Scientist: How does a nanobody grip a site made of small hydrophobic side chains, exposed loop backbone and an arginine? The target is a redoxin family protein from Halobacteria.

Target sequence: MNRRDALGVLAGAGITGLAGCLGSDTSGSNSDVTTTDTTEQSTESSDTGDLPLVVETLDAQGSSAGETHIPVEGTPTVLDLFATWCAPCVAQMESLRTLHEEFGADVAFVSVTNERLGGGLTMDDIRGWWTEHDGNWTVGHDPESSLMRAVRAGGLPYLVVFDADGEVTWTHRGLASEANLREAIEAVR

Starting nanobody: QVQLVESGGGSVQAGGSLRLSCVASGDTDSIKTVGWFRQAPGKEREGVAALYIEFDFTYYADSVKGRFTVSLDNAKNTVYLQMNSLKPEDTALYYCAAVSDTDDIFSPSGSDNYWGQGTQVTVSA

The predicted pose of the binder on its target:
């Protein structure tokens, strides 16, 4: 389903000064900051763009709770980035299911969503979506969007095929046909 | 560039039907996905239906599923939204949108979509 809030934000173009801040003047006069701590080494972060990454996996149909590397070491991997609000991701599940039945013994299939829980979304909602659309392979959760950044996904659905050495051999933004995805998988197995 | 012009809006009693049209002109061969959105007074704009042309895949919001149908007439470069069993809650300004890719058309990305100006639908009880 589309994110309706996002549409509202677009219209709100917060640009409007909301930034509210007019900063007018707060005059700065007061600042008190005093103190602080601006410690910036806080995050560590500099590793977030690199593959392989470890992603939490869910206890869901075809999937056990735990962690997996993306890409899966030593095996060709099909990575599917999705969200439960994403309409064409529903259509993509049909081809993924078919190809998983055909190739899943020799190729790892992992679908990952970066949706944040809360605000009306629960992990059971994600599991319900997965079952409703016949997911039956590993499904993971990456609420910090580390995978989307690492593979530079610009929209959903997004597919990546890795060979057994972990190199990206094919990517696709948007809904991919079963034939194109099959060809990408055949090229790496 | 693509231009989109909607028509077909109007007033109808609850239970009635309307068919909206959206005529595309310009570089229409580049369009891969079309969709319908609506905005009721005081609410945010929401996606209603989409057609992913080369996949023959259609999507409908839960609130309209079973009542609305989107279709395309390539010869006329026209997308239709057939709206049946209309309810007062369907009252809104309806917009057509088009994009040249197949990712989710309902994502917020105003610069990527071509938009029409909208046609009003009013459903009275």
């Amino acid at each position: 389903m589309n994110r309706r809030d996002a549409l509202g934000v677009l219209a709100g173009a917060g640009i409007t000064g909301l930034a509210g801040c007019l900063g007018s003047d707060t005059s700065g006069s007061n600042s008190d900051v005093t103190t602080t701590d601006t410690t910036e080494q806080s995050t560590e972060s500099s590793d977030t763009g690199d593959l392989p990454l470890v992603v939490e996996t869910l206890d869901a149909q075809g999937s056990s709770a735990g962690e997996t590397h993306i890409p899966v070491e030593g095996t060709p991997t099909v990575l599917d980035l999705f969200a439960t609000w994403c309409a064409p991701c529903v259509a993509q599940m049909e081809s993924l299911r078919t190809l998983h039945e055909e190739f899943g013994a020799d190729v790892a299939f992992v679908s990952v969503t970066n949706e944040r829980l809360g605000g009306g979304l629960t992990m059971d909602d994600i599991r319900g979506w997965w079952t409703e659309h016949d997911g039956n392979w590993t499904v993971g959760h990456d609420p910090e969007s580390s995978l989307m950044r690492a593979v530079r996904a610009g929209g959903l659905p997004y597919l990546v095929v890795f060979d057994a050495d972990g190199e990206v051999t094919w990517t696709h933004r948007g809904l991919a046909s079963e034939a194109n995805l099959r060809e990408a998988i055949e090229a790496v197995r | 560039q693509v231009q989109l012009v909607e028509s077909g809006g109007g007033s109808v009693q609850a239970g009635g039907s309307l068919r909206l049209s959206c005529v595309a002109s310009g570089d229409t061969d580049s369009i891969k996905t079309v969709g319908w959105f609506r905005q009721a007074p005081g609410k945010e704009r929401e996606g209603v239906a989409a057609l992913y042309i080369e996949f023959d895949f259609t999507y409908y919001a839960d609130s309209v599923k079973g009542r609305f149908t989107v279709s395309l007439d390539n010869a006329k470069n026209t997308v239709y939204l057939q709206m049946n069993s209309l309810k007062p809650e369907d009252t809104a300004l309806y917009y057509c949108a088009a994009v040249s890719d197949t990712d989710d058309i309902f994502s917020p990305s105003g610069s990527d979509n071509y938009w029409g100006q909208g046609t009003q639908v009013t459903v009275s009880a």

Colleague: The starting design lays CDR2 aromatics against target A87, P88, A91 and L175 to S177, while CDR3 hydrogen-bonds to the backbone and forms a salt bridge with target R173. Numbering is sequential along each chain, not by an antibody scheme. All structures and binding changes here are computed, and none is confirmed by measurement.

Scientist: In the first trial, would V99S in CDR3 be expected to raise or lower binding?

Colleague: Raise it, most likely by a lot, so it enters the working design. Neither residue keeps steady contact with the target. The pose shifts, so the small polar serine may act indirectly, through the loop's shape.

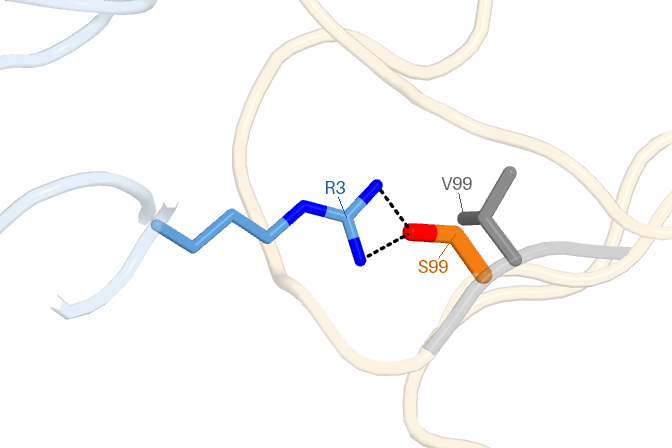
V99S with target R3, showing the old side chain in gray, the new one in orange and the target in blue. Dashes in these pictures mark polar contacts in a single prediction; a bond that most other predictions lack is treated as absent in the text.

Scientist: Is T102H, also in CDR3, predicted to improve binding enough to be worth synthesizing?

Colleague: No, it is predicted to bind far worse. T102 rests against target G174 and L175, hydrogen-bonding to the L175 backbone through both its main chain and its side chain. Histidine yields no reliable pose, perhaps because its ring cannot replace a short hydroxyl so close to the backbone.

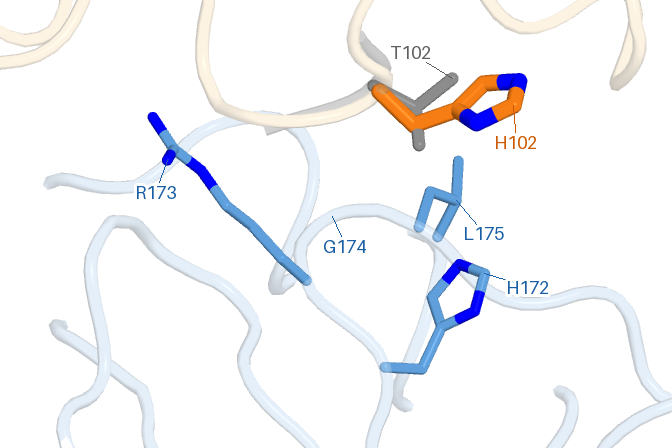
T102H overlaid on the earlier pose, with target H172 to L175.

Scientist: What affinity change is expected for G110D in CDR3?

Colleague: None to speak of, so glycine stays. Its backbone hydrogen bond to target R173 disappears, and aspartate finds no lasting partner. As the pose shifts, binder D104 gains target W85 while T102 loses target G174, which may even things out.

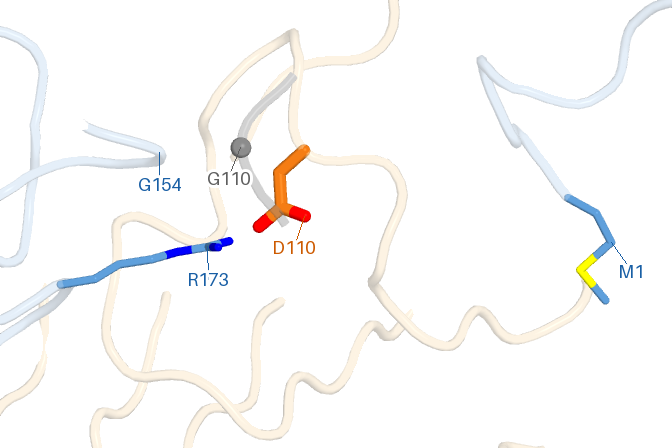
G110D with target M1, G154 and R173.

Scientist: Is D103N in CDR3 predicted to gain or lose affinity?

Colleague: Likely to lose a great deal. D103 touches target G155 and forms a salt bridge with R173. In a shifted pose, neutral asparagine trades these for a hydrogen bond to the target G174 backbone, apparently a poor exchange.

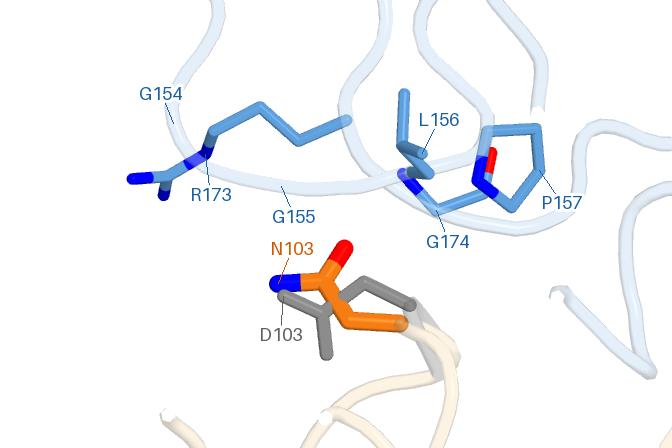
D103N with target G154 to P157, R173 and G174.

Scientist: Does binding survive S100L in CDR3 intact?

Colleague: Yes, it is predicted to hold without improving, so serine stays. The pose shifts, but neither side chain steadily engages the target, leaving the added hydrophobic surface unused.

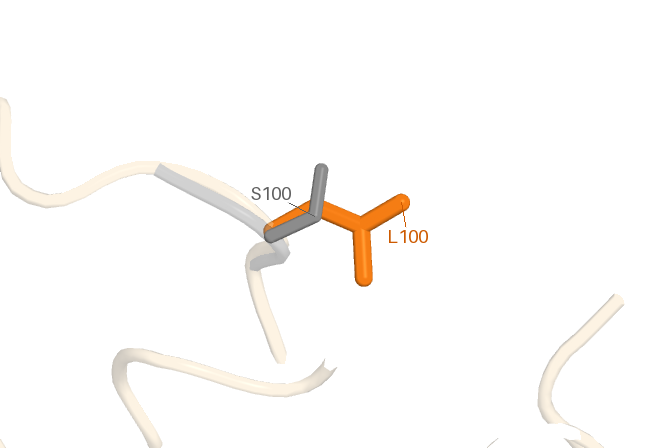
S100L, with no target residue near enough to draw.

Scientist: Rank F55W in CDR2 against the working design. Which is expected to bind more strongly?

Colleague: The working design, by a wide predicted margin. F55 lies along target L175, A176 and S177. Tryptophan instead meets P88, G174 and L175 in a different pose, suggesting that the larger ring does not fit the original seat.

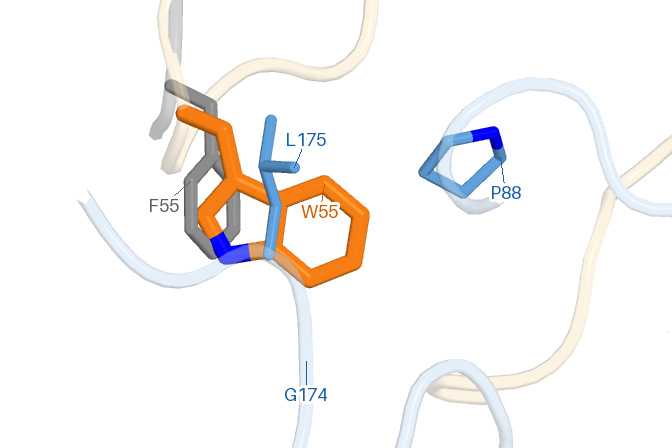
F55W with target P88, G174 and L175.

Scientist: Would S111Q in CDR3 be expected to raise or lower binding?

Colleague: Lower it, most likely. Serine only grazes target R173, and glutamine has no steady contact. The pose changes, but so small a lost contact hardly explains the result.

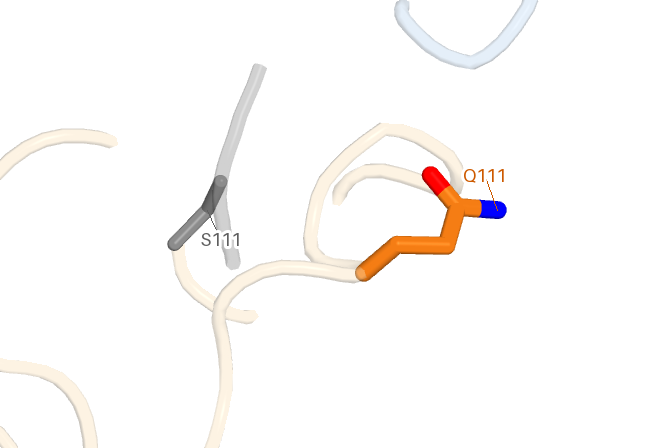
S111Q, with no target residue close enough to show.

Scientist: Is Y52R in CDR2 worth making?

Colleague: No, it is expected to bind much worse. Y52 sits against target P88 and L175, and with arginine the model cannot settle on a pose. A charged group plausibly suits these nonpolar neighbours poorly.

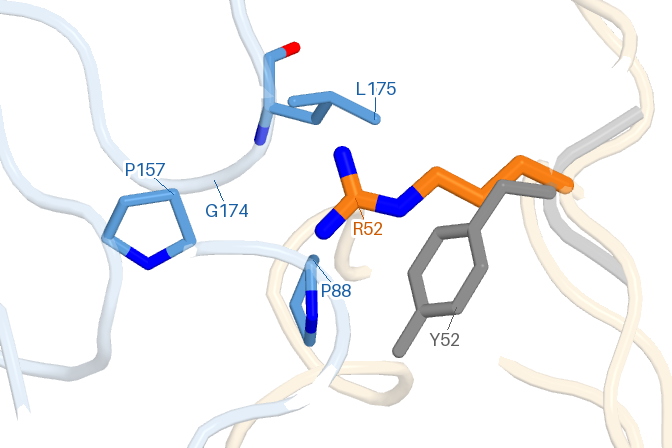
Y52R overlaid on the earlier pose, with target P88, P157, G174 and L175.

Scientist: What is the expected affinity change for S99E?

Colleague: Essentially none, so S99 remains. The pose shifts, and glutamate, like serine, has no steady target contact. The earlier gain may therefore owe more to removing valine than to adding serine specifically.

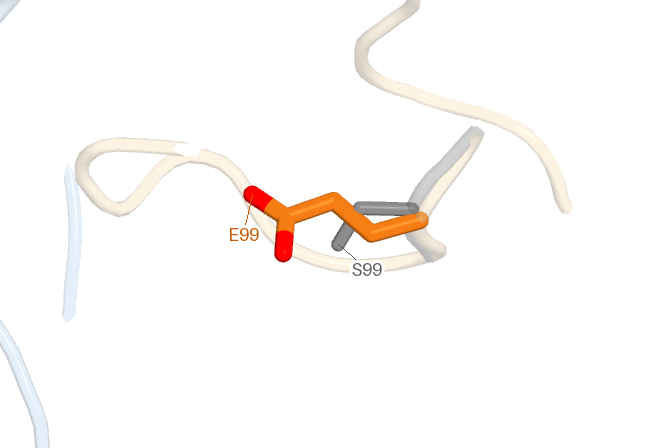
S99E, with no target residue within drawing range.

Scientist: Is D103L expected to gain or lose affinity?

Colleague: Likely to gain, and it joins the working design. The salt bridge goes, but leucine nestles against target G155, L156, R173 and G174, and the shifted pose brings binder S107 onto target W85. Broader packing seems to repay the lost charge, as asparagine's hydrogen bond does not.

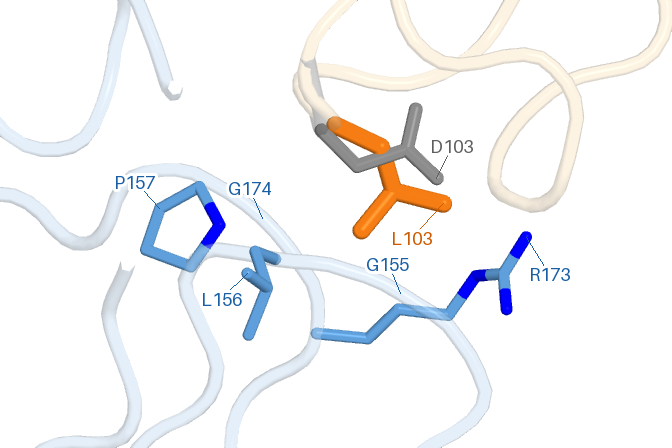
D103L with target G155 to P157, R173 and G174.

Scientist: Does binding survive Y52S/S109G/Y114M intact?

Colleague: No, it is predicted to weaken sharply, with no dependable pose. Beforehand, Y52 covers target P88 and L175, while in CDR3 S109 just brushes target G154 and Y114 has no steady contact. Losing bulk at 52 is a plausible cause, but the changes cannot be separated.

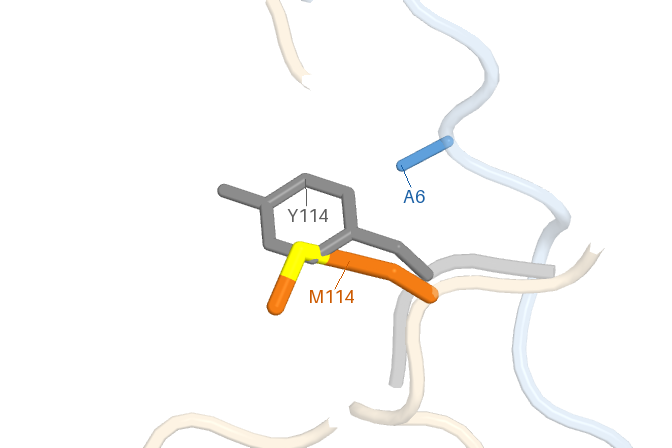
Y114M overlaid on the earlier pose, with target A6.

Scientist: How does Y52I/L103D/G110R rank against the working design?

Colleague: The variant is predicted to be stronger, and all three changes carry forward. In a different pose, isoleucine keeps tyrosine's contacts with target P88 and L175. D103 gives up target G174 but restores the R173 salt bridge, still touching G155 and L156. R110 replaces glycine's backbone hydrogen bond with a positive charge near target R173, normally unfavorable. No single change can take the credit.

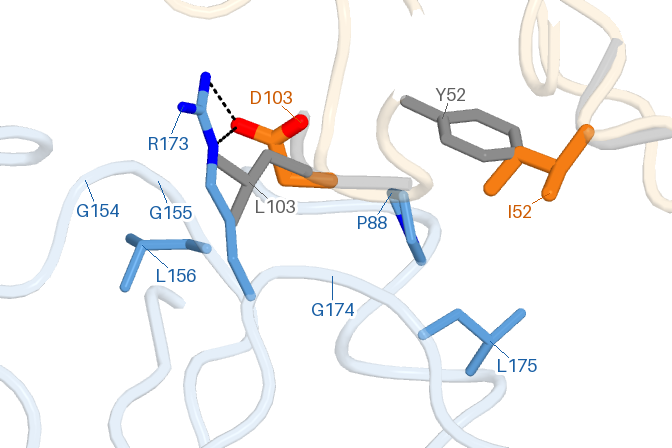
L103D and Y52I with target P88, G154 to L156 and R173 to L175.

Scientist: Would D103W be expected to raise or lower binding?

Colleague: Lower it, most likely by a lot. Tryptophan keeps aspartate's neighbours and adds target G154 and G174, but loses the salt bridge and changes the pose. Given leucine's result, the ring may simply be too large, although the surrounding design now differs.

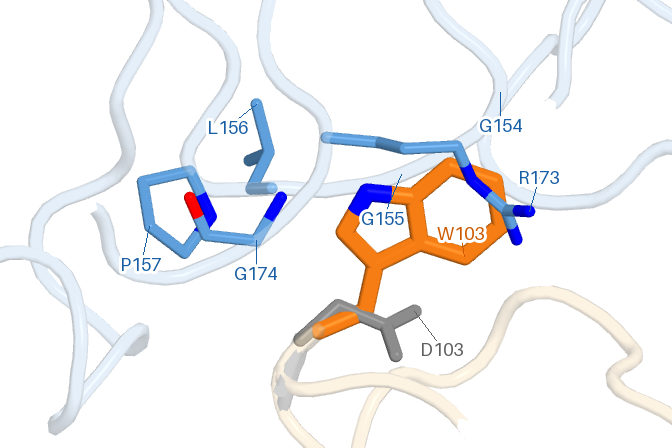
D103W with target G154 to P157, R173 and G174.

Scientist: Is D101S/D103N/R110K, all in CDR3, worth synthesizing?

Colleague: No, its predicted binding is far worse. D101 and D103 both lose salt bridges to target R173. S101 has no steady contact, N103 touches target G155 and hydrogen-bonds to the G174 backbone, and K110 skims G154. Binder D104 also leaves target W85 as the pose shifts. The lost acids are likely culprits, consistent with D103N alone, though this trial isolates nothing.

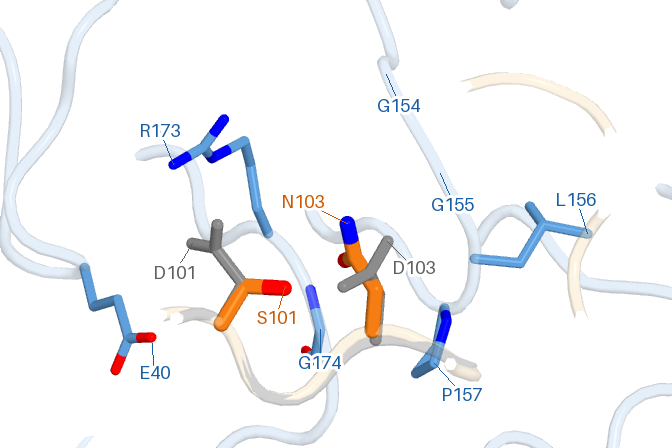
D103N and D101S with target E40, G154 to P157, R173 and G174.

Scientist: What affinity change is expected for F55N?

Colleague: A large decrease, with no trustworthy pose. Small, polar asparagine presumably cannot cover target L175 to S177 as phenylalanine does. Together with F55W, this suggests that both size and hydrophobicity matter here.

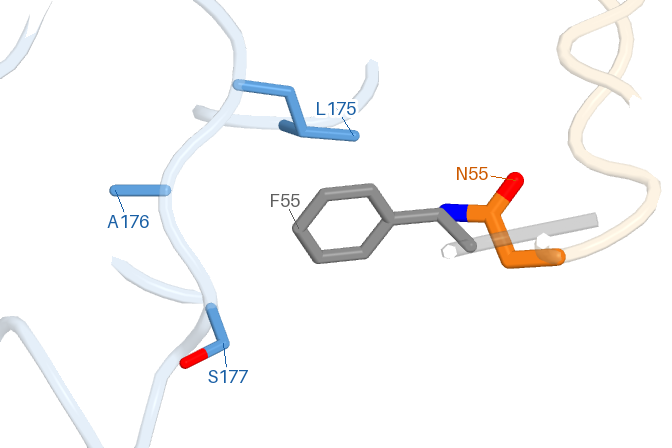
F55N with target L175, A176 and S177.

Scientist: Is T102D predicted to gain or lose affinity?

Colleague: Likely to lose heavily. Aspartate keeps target G174 and the main-chain hydrogen bond with L175, but loses threonine's side-chain bond and packing there. The pose shifts, and binder D104 loses target W85. As with histidine, the missing hydroxyl may be the problem.

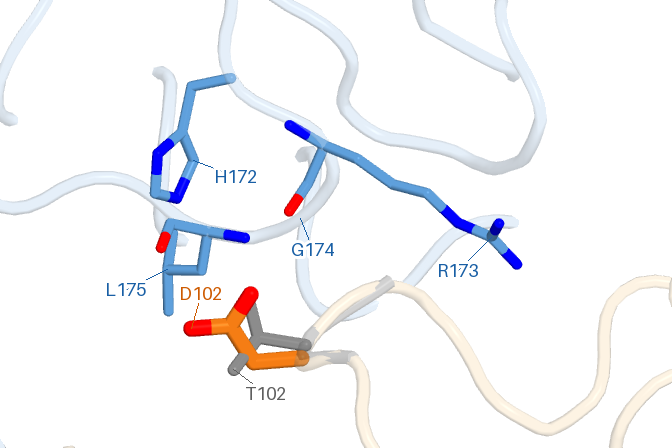
T102D with target H172 to L175.

Scientist: Which design comes out best overall?

Colleague: The one carrying Y52I/V99S/G110R, with D103 restored. It is predicted to bind far better than the start, with a confidently modelled interface.

Final sequence: QVQLVESGGGSVQAGGSLRLSCVASGDTDSIKTVGWFRQAPGKEREGVAALIIEFDFTYYADSVKGRFTVSLDNAKNTVYLQMNSLKPEDTALYYCAASSDTDDIFSPSRSDNYWGQGTQVTVSA

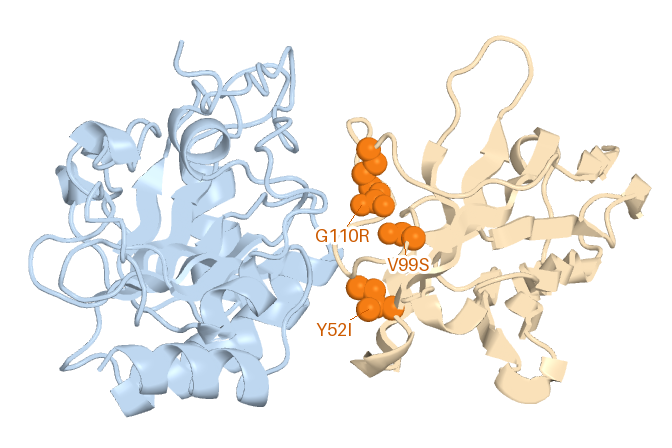
The final complex, with the target pale blue, the binder pale orange and side chains that differ from the start as orange spheres.

Scientist: So what does this target want from a binder?

Colleague: The predictions favor hydrophobic coverage from CDR2: isoleucine or tyrosine at 52 against target P88 and L175, and phenylalanine at 55 along L175 to S177. F57 and Y59 cover target A87 and P88, though neither is varied.

In CDR3, they favor threonine at 102, bonded to the target L175 backbone. D104, also unvaried, bonds to the target L156 backbone and touches W85, C86 and P88. Aspartates at 101, 103 and 112 pair with target R173, with leucine a workable alternative at 103 in an earlier design. Away from direct contact, serine or glutamate at 99 looks preferable to valine.

They argue against arginine at 52, tryptophan or asparagine at 55 and 103, histidine or aspartate at 102, and glutamine at 111.